# Substitutions in an antibody Fv against an Acinetobacter DUF305 protein

The target was a DUF305 domain-containing protein from Acinetobacter.

Target sequence: MSEQQSATTSNSNDSSEFYSLSTRAYMELTSRMHADMQINYTGNADIDFMRGMIPHHQVVVDMAKVALKYGYDPEVRMLAKNMILAQDIDIKVINAWLKRHFL

Starting Fv, numbered sequentially along each chain: VH: EVQLQQSGPELVRPGASMKISCKASGYTFTDQRMNWVKQSHGKNLEWIGLIQPGRGLTSYNQKFKGKATLTVDKSSSTAYMELLSLTSEDSAVYYCARDYFNPKDDLPFAYWGQGTTLTVSS VL: QAVVTQESALTTSPGETVTLTCRSSTGAVGDGLYANWVQEKPDHLFTGLIGGTSKRVPGVPARFSGSLIGDKAALTITGAQTEDEAIYFCALEEDVHFVFGGGTKLTVL

Predicted starting complex, target first:
């Protein structure tokens, strides 16, 4: 009886109705990161690094926010809070560099 | 015993800057986040921001970005808040408030300083 | 942007149970929002009571408890005492940020 849900509803990986709210949030973030990583590389390693690091840093921040929204473990929550604080600094540095280089 | 001893009351002129100190004792200073809170006339509280003292990482209420700067001196276990370009709207009582964190508990605003009264007058 | 709403004043008597509530304009407490409760006594004497919605700060008397009631956070004082006359603030926590409510003045007569 408990396996009826698996047989009828999880036959494909696109049925989000059977995932927890946190799992759906993590899956959406992973999908968005994949889309954001579809950048056109310039062949300049500095530019490509700085552009590519924004979506990576933003995903880290957003995953930490999901952990803070749905998670309860104090050690996990502390790590997530610290990650938000640290990554926001890097994102600001990256954006300022890109702006100064008209990118 | 955890103690947060804040600097004394200040009377300053508009346009000045002011630094409030919060000296911590009775715990390992770098293990706990420190919050800063403004209490305006009446009873309203506003969260200003926080600092993680081990690495000096900060986050601010958007309202106070550009107004407040949070720092620490780890050697003296002292947190600081600097307020810039003071106006009469900055007249308030300001508090530092420490979290209580361990692997089982994450309890913000657990322990408070005595408050620092700031009066900005022309 | 969030507005955190508390009762402005409540009156109780010694030995009574009283419940203070805390609500957010942006969502249900317990749905990514955590409640933290602090007490202010005369001359700016602040004490943390509850964090993480339901956990007592060490040393806080057992008569203070935190919980969820529907979409709201609640602070319950079971067997109120005259020294519990104070202003009680909630701070709703989302991510690394906090928003304070306006505070509830509790009178114990």
């Amino acid at each position: 009886m408990s396996e009826q849900q698996s047989a009828t509803t999880s036959n494909s990986n696109d049925s989000s109705e059977f995932y927890s709210l946190s799992t759906r949030a993590y899956m959406e973030l992973t999908s968005r990161m994949h889309a954001d990583m579809q950048i056109n590389y310039t062949g300049n390693a500095d530019i490509d690094f700085m552009r590519g690091m924004i979506p990576h840093h933003q995903v880290v921040v957003d995953m930490a926010k999901v952990a803070l929204k749905y998670g309860y473990d104090p050690e996990v929550r502390m790590l997530a809070k610290n990650m938000i604080l640290a990554q926001d600094i890097d994102i600001k540095v990256i954006n300022a560099w890109l702006k100064r280089h008209f990118l | 015993e955890v103690q947060l001893q804040q600097s004394g009351p200040e009377l300053v002129r508009p346009g000045a800057s002011m630094k409030i100190s919060c000296k911590a004792s009775g715990y390992t200073f770098t293990d706990q986040r420190m919050n800063w809170v403004k209490q305006s006339h009446g009873k309203n509280l506003e969260w200003i921001g926080l600092i993680q003292p081990g690495r000096g990482l900060t986050s601010y209420n958007q309202k106070f970005k550009g107004k407040a700067t949070l720092t620490v001196d780890k050697s003296s276990s002292t947190a600081y808040m600097e307020l810039l370009s003071l106006t009469s709207e900055d007249s308030a009582v300001y508090y530092c408030a420490r979290d209580y964190f361990n692997p089982k508990d994450d309890l913000p605003f657990a322990y408070w300083g005595q408050g620092t009264t700031l009066t900005v007058s022309s | 942007q969030a507005v955190v709403t508390q009762e402005s004043a409540l009156t109780t008597s010694p030995g009574e149970t009283v419940t203070l509530t805390c609500r957010s304009s942006t969502g249900a407490v317990g749905d990514g929002l955590y409640a933290n409760w602090v007490q202010e006594k005369p001359d700016h004497l602040f004490t943390g009571l509850i964090g993480g919605t339901s956990k007592r700060v060490p040393g806080v008397p057992a008569r203070f408890s935190g919980s969820l009631i529907g979409d709201k956070a609640a602070l319950t004082i079971t067997g109120a005492q005259t020294e519990d006359e104070a202003i009680y603030f909630c701070a709703l926590e989302e991510d690394v940020h906090f928003v304070f409510g306006g505070g509830t003045k509790l009178t114990v007569l």

All structures and effects on binding reported here were computed, not measured.

## CDR-H2 and CDR-L1

Step 1 introduced heavy-chain L57V in CDR-H2, where the leucine lay against target L85 and A86. The substitution was predicted to be deleterious, and the starting design remained the baseline. The variant could not be placed reliably on the target, so its contacts are unknown. The shorter valine may have fallen short of this hydrophobic patch.

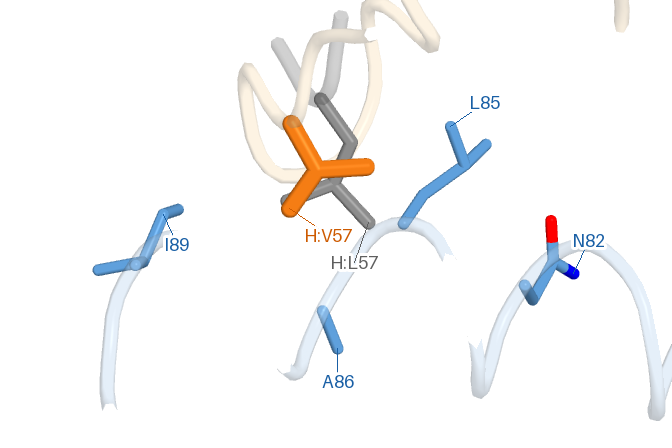
Heavy-chain L57V near target N82, L85, A86 and I89, with the old side chain in gray, the new one in orange and target residues in blue. Throughout, dashed lines are the polar contacts of just the one model drawn; the description keeps to bonds found in a majority of the models.

Step 2 made light-chain Y34R in CDR-L1. The tyrosine had hydrogen-bonded to the backbone of target L68, K69 and G71, and met target R77 through both packing and a hydrogen bond. Predicted binding was stronger, and the variant became the baseline. The arginine packed against target R77 despite their shared positive charge, while heavy-chain D106 gained a salt bridge to that residue. The bridge may have helped, but with the tyrosine's hydrogen bonds absent from this model, the contacts explain the gain poorly.

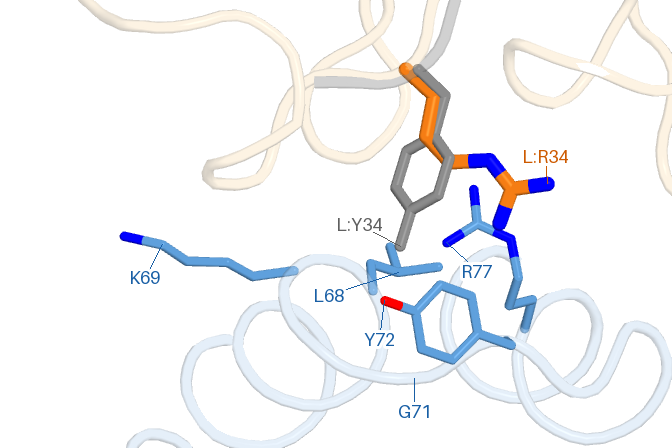
Light-chain Y34R with target L68, K69, G71, Y72 and R77.

In step 3, light-chain G32R replaced a CDR-L1 glycine that only grazed target K69. The variant was inferior by the score and was dropped. The arginine packed against target Y70 and Y72, hydrogen-bonding to Y72 and to the backbone of Y70. These additions may not have repaid the cost of immobilizing a long side chain or losing glycine's backbone freedom.

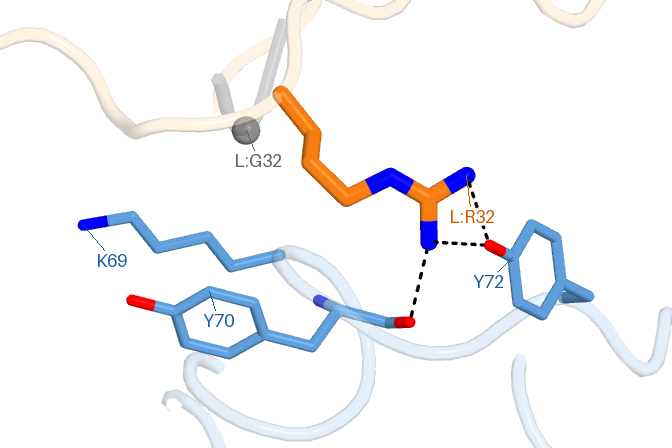
Light-chain G32R beside target K69, Y70 and Y72.

## CDR-H3 and CDR-H1

Step 4 tested heavy-chain N102R in CDR-H3, where the asparagine had marginal contact with target P74. This design was predicted to bind worse, and the baseline stood. The arginine found no new partner, and the salt bridge from heavy-chain D106 to target R77 was lost. Extra positive charge may have disturbed the loop near this basic surface.

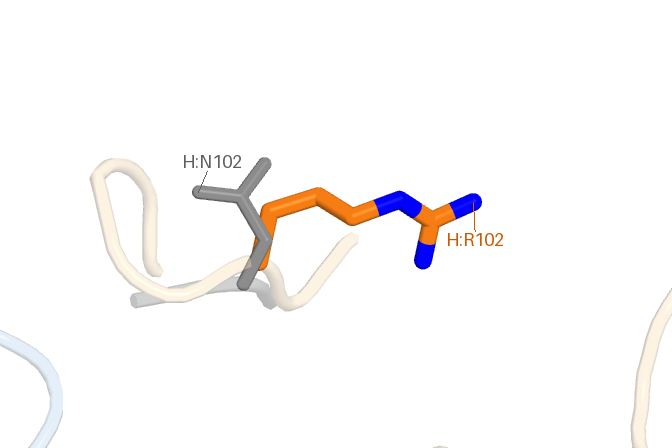
Heavy-chain N102R, with no target residue close enough to be drawn.

Step 5 changed the adjacent proline, which rested against target E75, through heavy-chain P103I. The substitution was predicted to be neutral and was not kept. Isoleucine made the same contact, suggesting that either nonpolar side chain could serve.

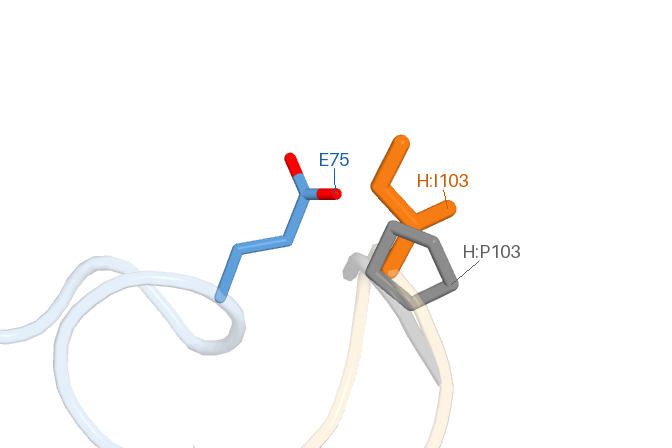
Heavy-chain P103I next to target E75.

Step 6 introduced heavy-chain R33Y in CDR-H1. The arginine had hydrogen-bonded to target N82 and lain against target K81, bringing two positive charges together. The variant was superior by the score and became the baseline. Tyrosine packed against target M78, K81 and L85 and hydrogen-bonded to both the side chain and backbone of N82. The neutral ring probably relieved repulsion and covered more nonpolar surface while preserving a polar link.

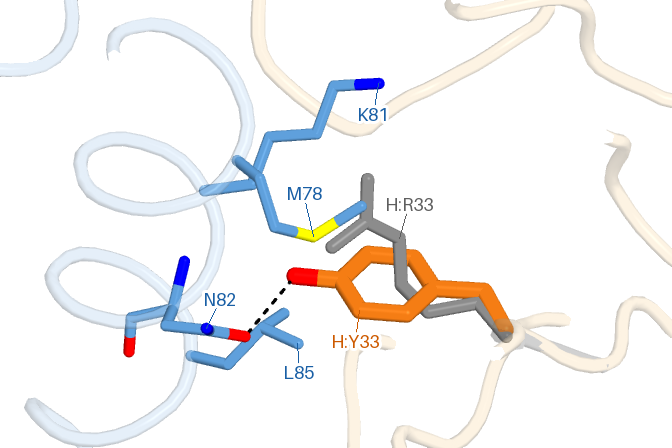
Heavy-chain R33Y with target M78, K81, N82 and L85, the old binder superposed on the new pose.

In step 7, heavy-chain D106Y replaced the CDR-H3 aspartate that formed salt bridges with target R77 and K81. Predicted binding was essentially unchanged, so the baseline kept aspartate. The tyrosine lay against target P74, M78 and K81, and light-chain R34 gained hydrogen bonds to the backbone of target L68 and K69. These gains apparently offset the lost charge pairing.

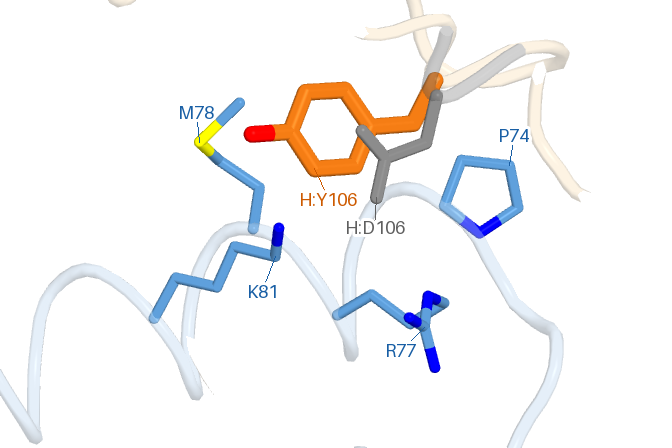
Heavy-chain D106Y among target P74, R77, M78 and K81.

## Loops along the target helix from P74 to L85

Step 8 made heavy-chain L50F in CDR-H2, at a leucine in contact with target L85. The variant was level with the baseline by the score and was set aside. Phenylalanine also met target L85, but heavy-chain Y33 lost its contact with that residue and its hydrogen bond to the target N82 backbone. The larger ring may simply have redistributed the packing.

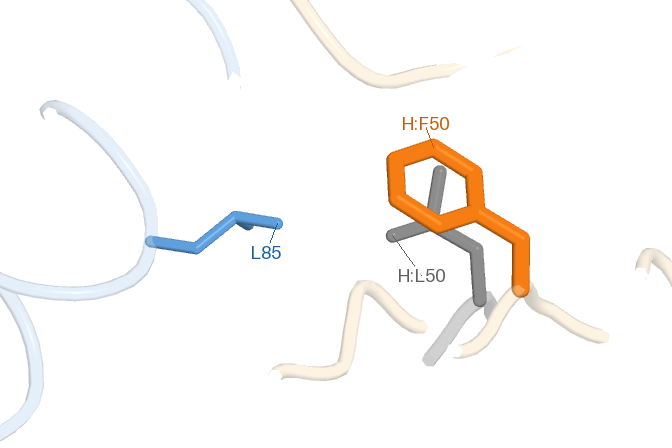
Heavy-chain L50F beside target L85.

Step 9 tested heavy-chain K104Y, at a CDR-H3 lysine that scarcely reached target P74. The change was predicted to be neutral and was not retained. Tyrosine remained just as peripheral, which probably explains the result, although light-chain R34 lost a hydrogen bond to the target G71 backbone that was present in the baseline model.

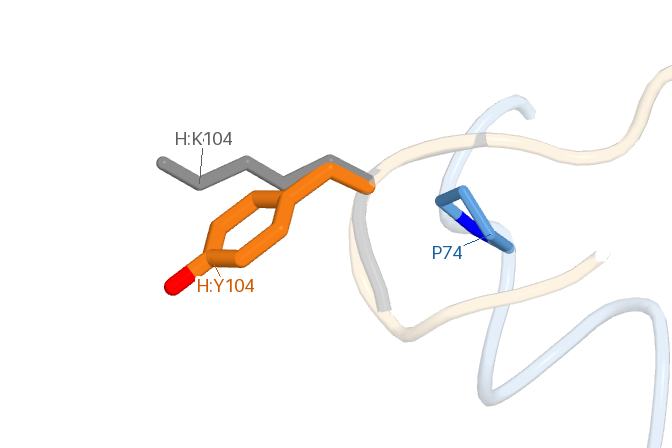
Heavy-chain K104Y near target P74.

In step 10, light-chain V96T altered a CDR-L3 valine that sat against target K81 and I84. The design was predicted to bind about equally well, and valine stayed. The similarly shaped threonine kept both contacts and added target L85, while heavy-chain Y33 and L50 lost theirs with that residue. The gain and losses may have cancelled.

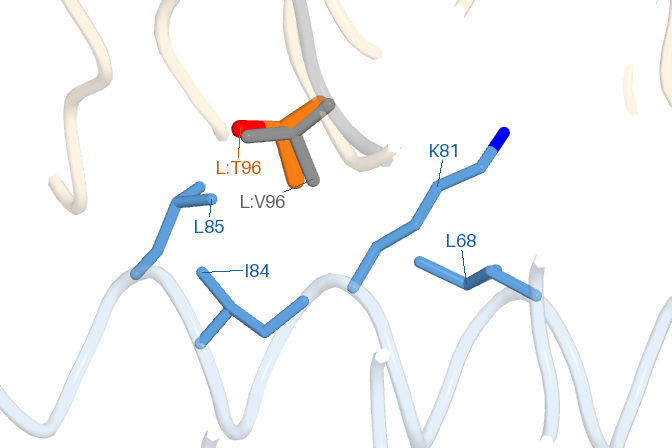
Light-chain V96T with target L68, K81, I84 and L85.

Step 11 combined heavy-chain L50F/Q52Y/D106Y. Beforehand, the leucine contacted target L85, the CDR-H2 glutamine only brushed target N82 and L85, and the aspartate paired with target R77 and K81. The combination was predicted to be beneficial, and all three substitutions entered the baseline.

Heavy-chain F50 kept the contact with target L85, and heavy-chain Y52 packed against target M78 and N82. Heavy-chain Y106 lay against target P74, R77 and K81, hydrogen-bonding to the lysine. Heavy-chain Y33 shifted its backbone hydrogen bond from target N82 to M78 and left L85, while both it and heavy-chain L57 gained packing with target N82. The aromatic rings may have covered the helix more completely together. Although L50F and D106Y had each appeared neutral, Q52Y was never tested alone, so its own effect cannot be separated from cooperation among the three.

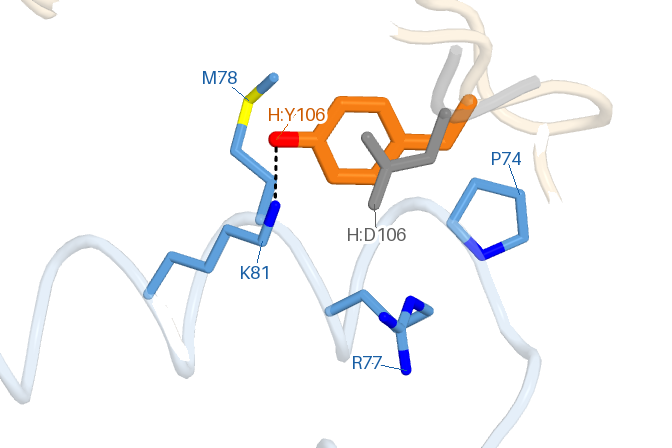
Heavy-chain D106Y in step 11, with target P74, R77, M78 and K81.

Step 12 applied heavy-chain Y52Q/F101Y/Y106D, two reversions and a new CDR-H3 substitution. The tyrosines had made the contacts just described, and the phenylalanine had rested on target P74, E75 and M78. Predicted binding was weaker, leaving the baseline in place. Heavy-chain Q52 hardly reached target N82, heavy-chain Y101 kept target P74 and M78 but not E75, and heavy-chain D106 regained both salt bridges. Heavy-chain Y33 lost its hydrogen bond to the target M78 backbone and its packing with N82, and heavy-chain S59 lost contact with target L85. Reduced packing along the helix is a plausible cause, but no single substitution can be blamed.

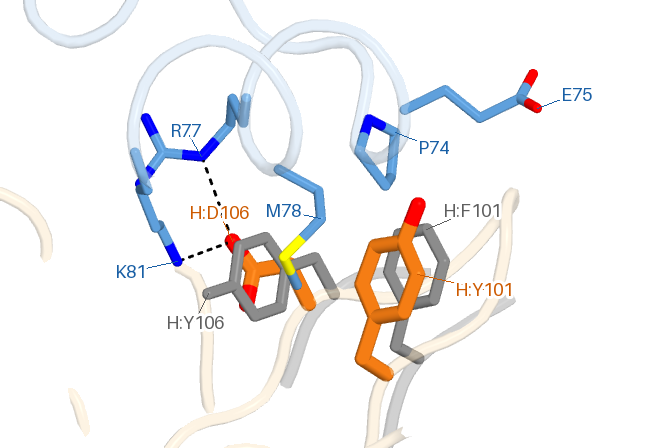
Heavy-chain F101Y/Y106D with target P74, E75, R77, M78 and K81.

## CDR-L1, CDR-H2 and CDR-H3

Step 13 made light-chain R34H. In the current baseline, the arginine hydrogen-bonded to the backbone of target L68, K69 and G71 and packed against target Y72 and the like-charged R77. The variant was predicted to bind worse, so arginine was retained. Histidine preserved the packing and hydrogen-bonded to target R77, but of the backbone bonds kept only that to L68. Heavy-chain Y33 and S59 lost the same contacts as in step 12. Arginine's reach and multiple donors may suit this stretch of backbone better than either histidine or tyrosine.

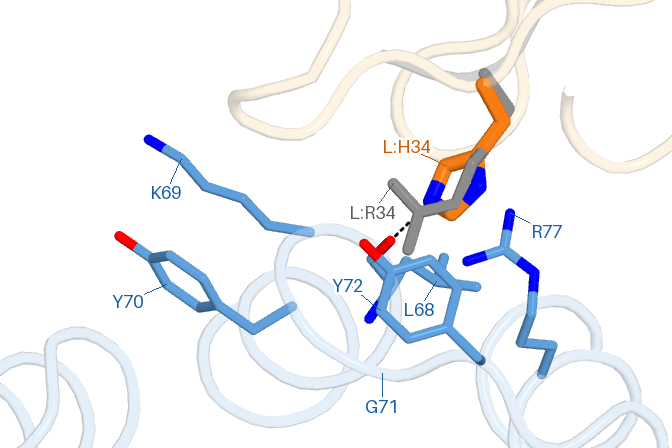
Light-chain R34H with target L68, K69, Y70, G71, Y72 and R77.

Step 14 tested heavy-chain T58I in CDR-H2, where threonine only skirted target L85. The score hardly distinguished the variant from the baseline, which was kept. Isoleucine made equally little contact, suggesting that this side chain contributed little to the interface.

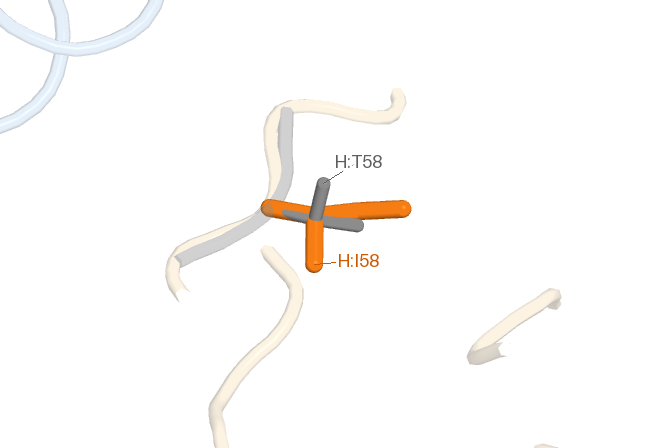
Heavy-chain T58I, with no target residue near enough to be shown.

In step 15, heavy-chain D105N removed the charge from a CDR-H3 aspartate in faint contact with target P74. The substitution was predicted to be neutral and was not adopted. Asparagine likewise stayed at the fringe, where the charge apparently had no partner on the target.

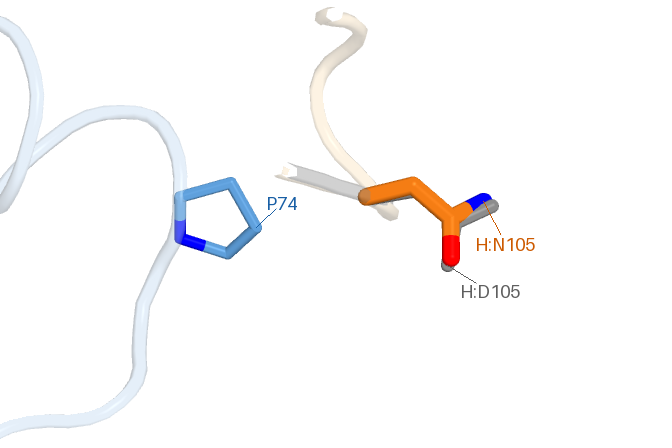
Heavy-chain D105N near target P74.

## The whole interface

The best design arose in step 11 and carried heavy-chain R33Y/L50F/Q52Y/D106Y with light-chain Y34R. It was predicted to bind far better than the starting Fv, and its interface was modelled with confidence.

Final sequence: VH: EVQLQQSGPELVRPGASMKISCKASGYTFTDQYMNWVKQSHGKNLEWIGFIYPGRGLTSYNQKFKGKATLTVDKSSSTAYMELLSLTSEDSAVYYCARDYFNPKDYLPFAYWGQGTTLTVSS VL: QAVVTQESALTTSPGETVTLTCRSSTGAVGDGLRANWVQEKPDHLFTGLIGGTSKRVPGVPARFSGSLIGDKAALTITGAQTEDEAIYFCALEEDVHFVFGGGTKLTVL

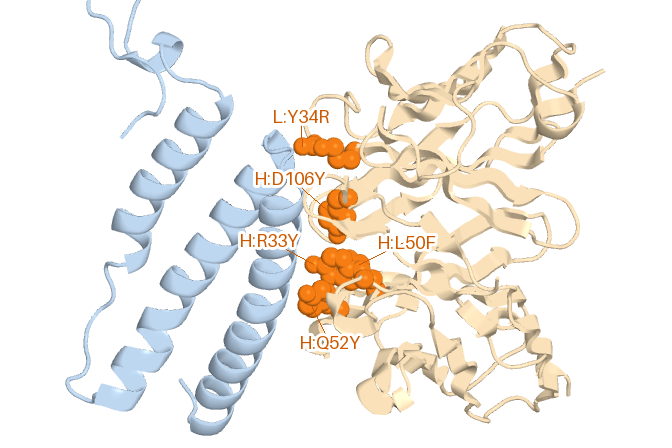
The final complex, with the target in pale blue, the binder in pale orange and side chains that differ from the start as orange spheres.

The predictions favored aromatic coverage of the target helix from P74 to L85. Tyrosine at heavy-chain position 33 supplied packing and hydrogen bonds without a positive charge beside target K81. Heavy-chain F50, Y52 and Y106 were favored as a set, flanked by heavy-chain F101 over target P74 and M78 and heavy-chain L57 over target L85 and A86. At light-chain position 34, the preference was for arginine, a long hydrogen-bond donor able to reach the backbone of target L68, K69 and G71. Light-chain E93 formed salt bridges with target R77 and K81, although it was never varied.

The predictions disfavored shortening heavy-chain L57 to valine, placing arginine at light-chain position 32 or heavy-chain position 102, placing histidine at light-chain position 34, and reverting heavy-chain Y52 and Y106 alongside F101Y. Heavy-chain P103I and light-chain V96T were tolerated, while the substitutions at peripheral heavy-chain positions 58, 104 and 105 offered no predicted gain.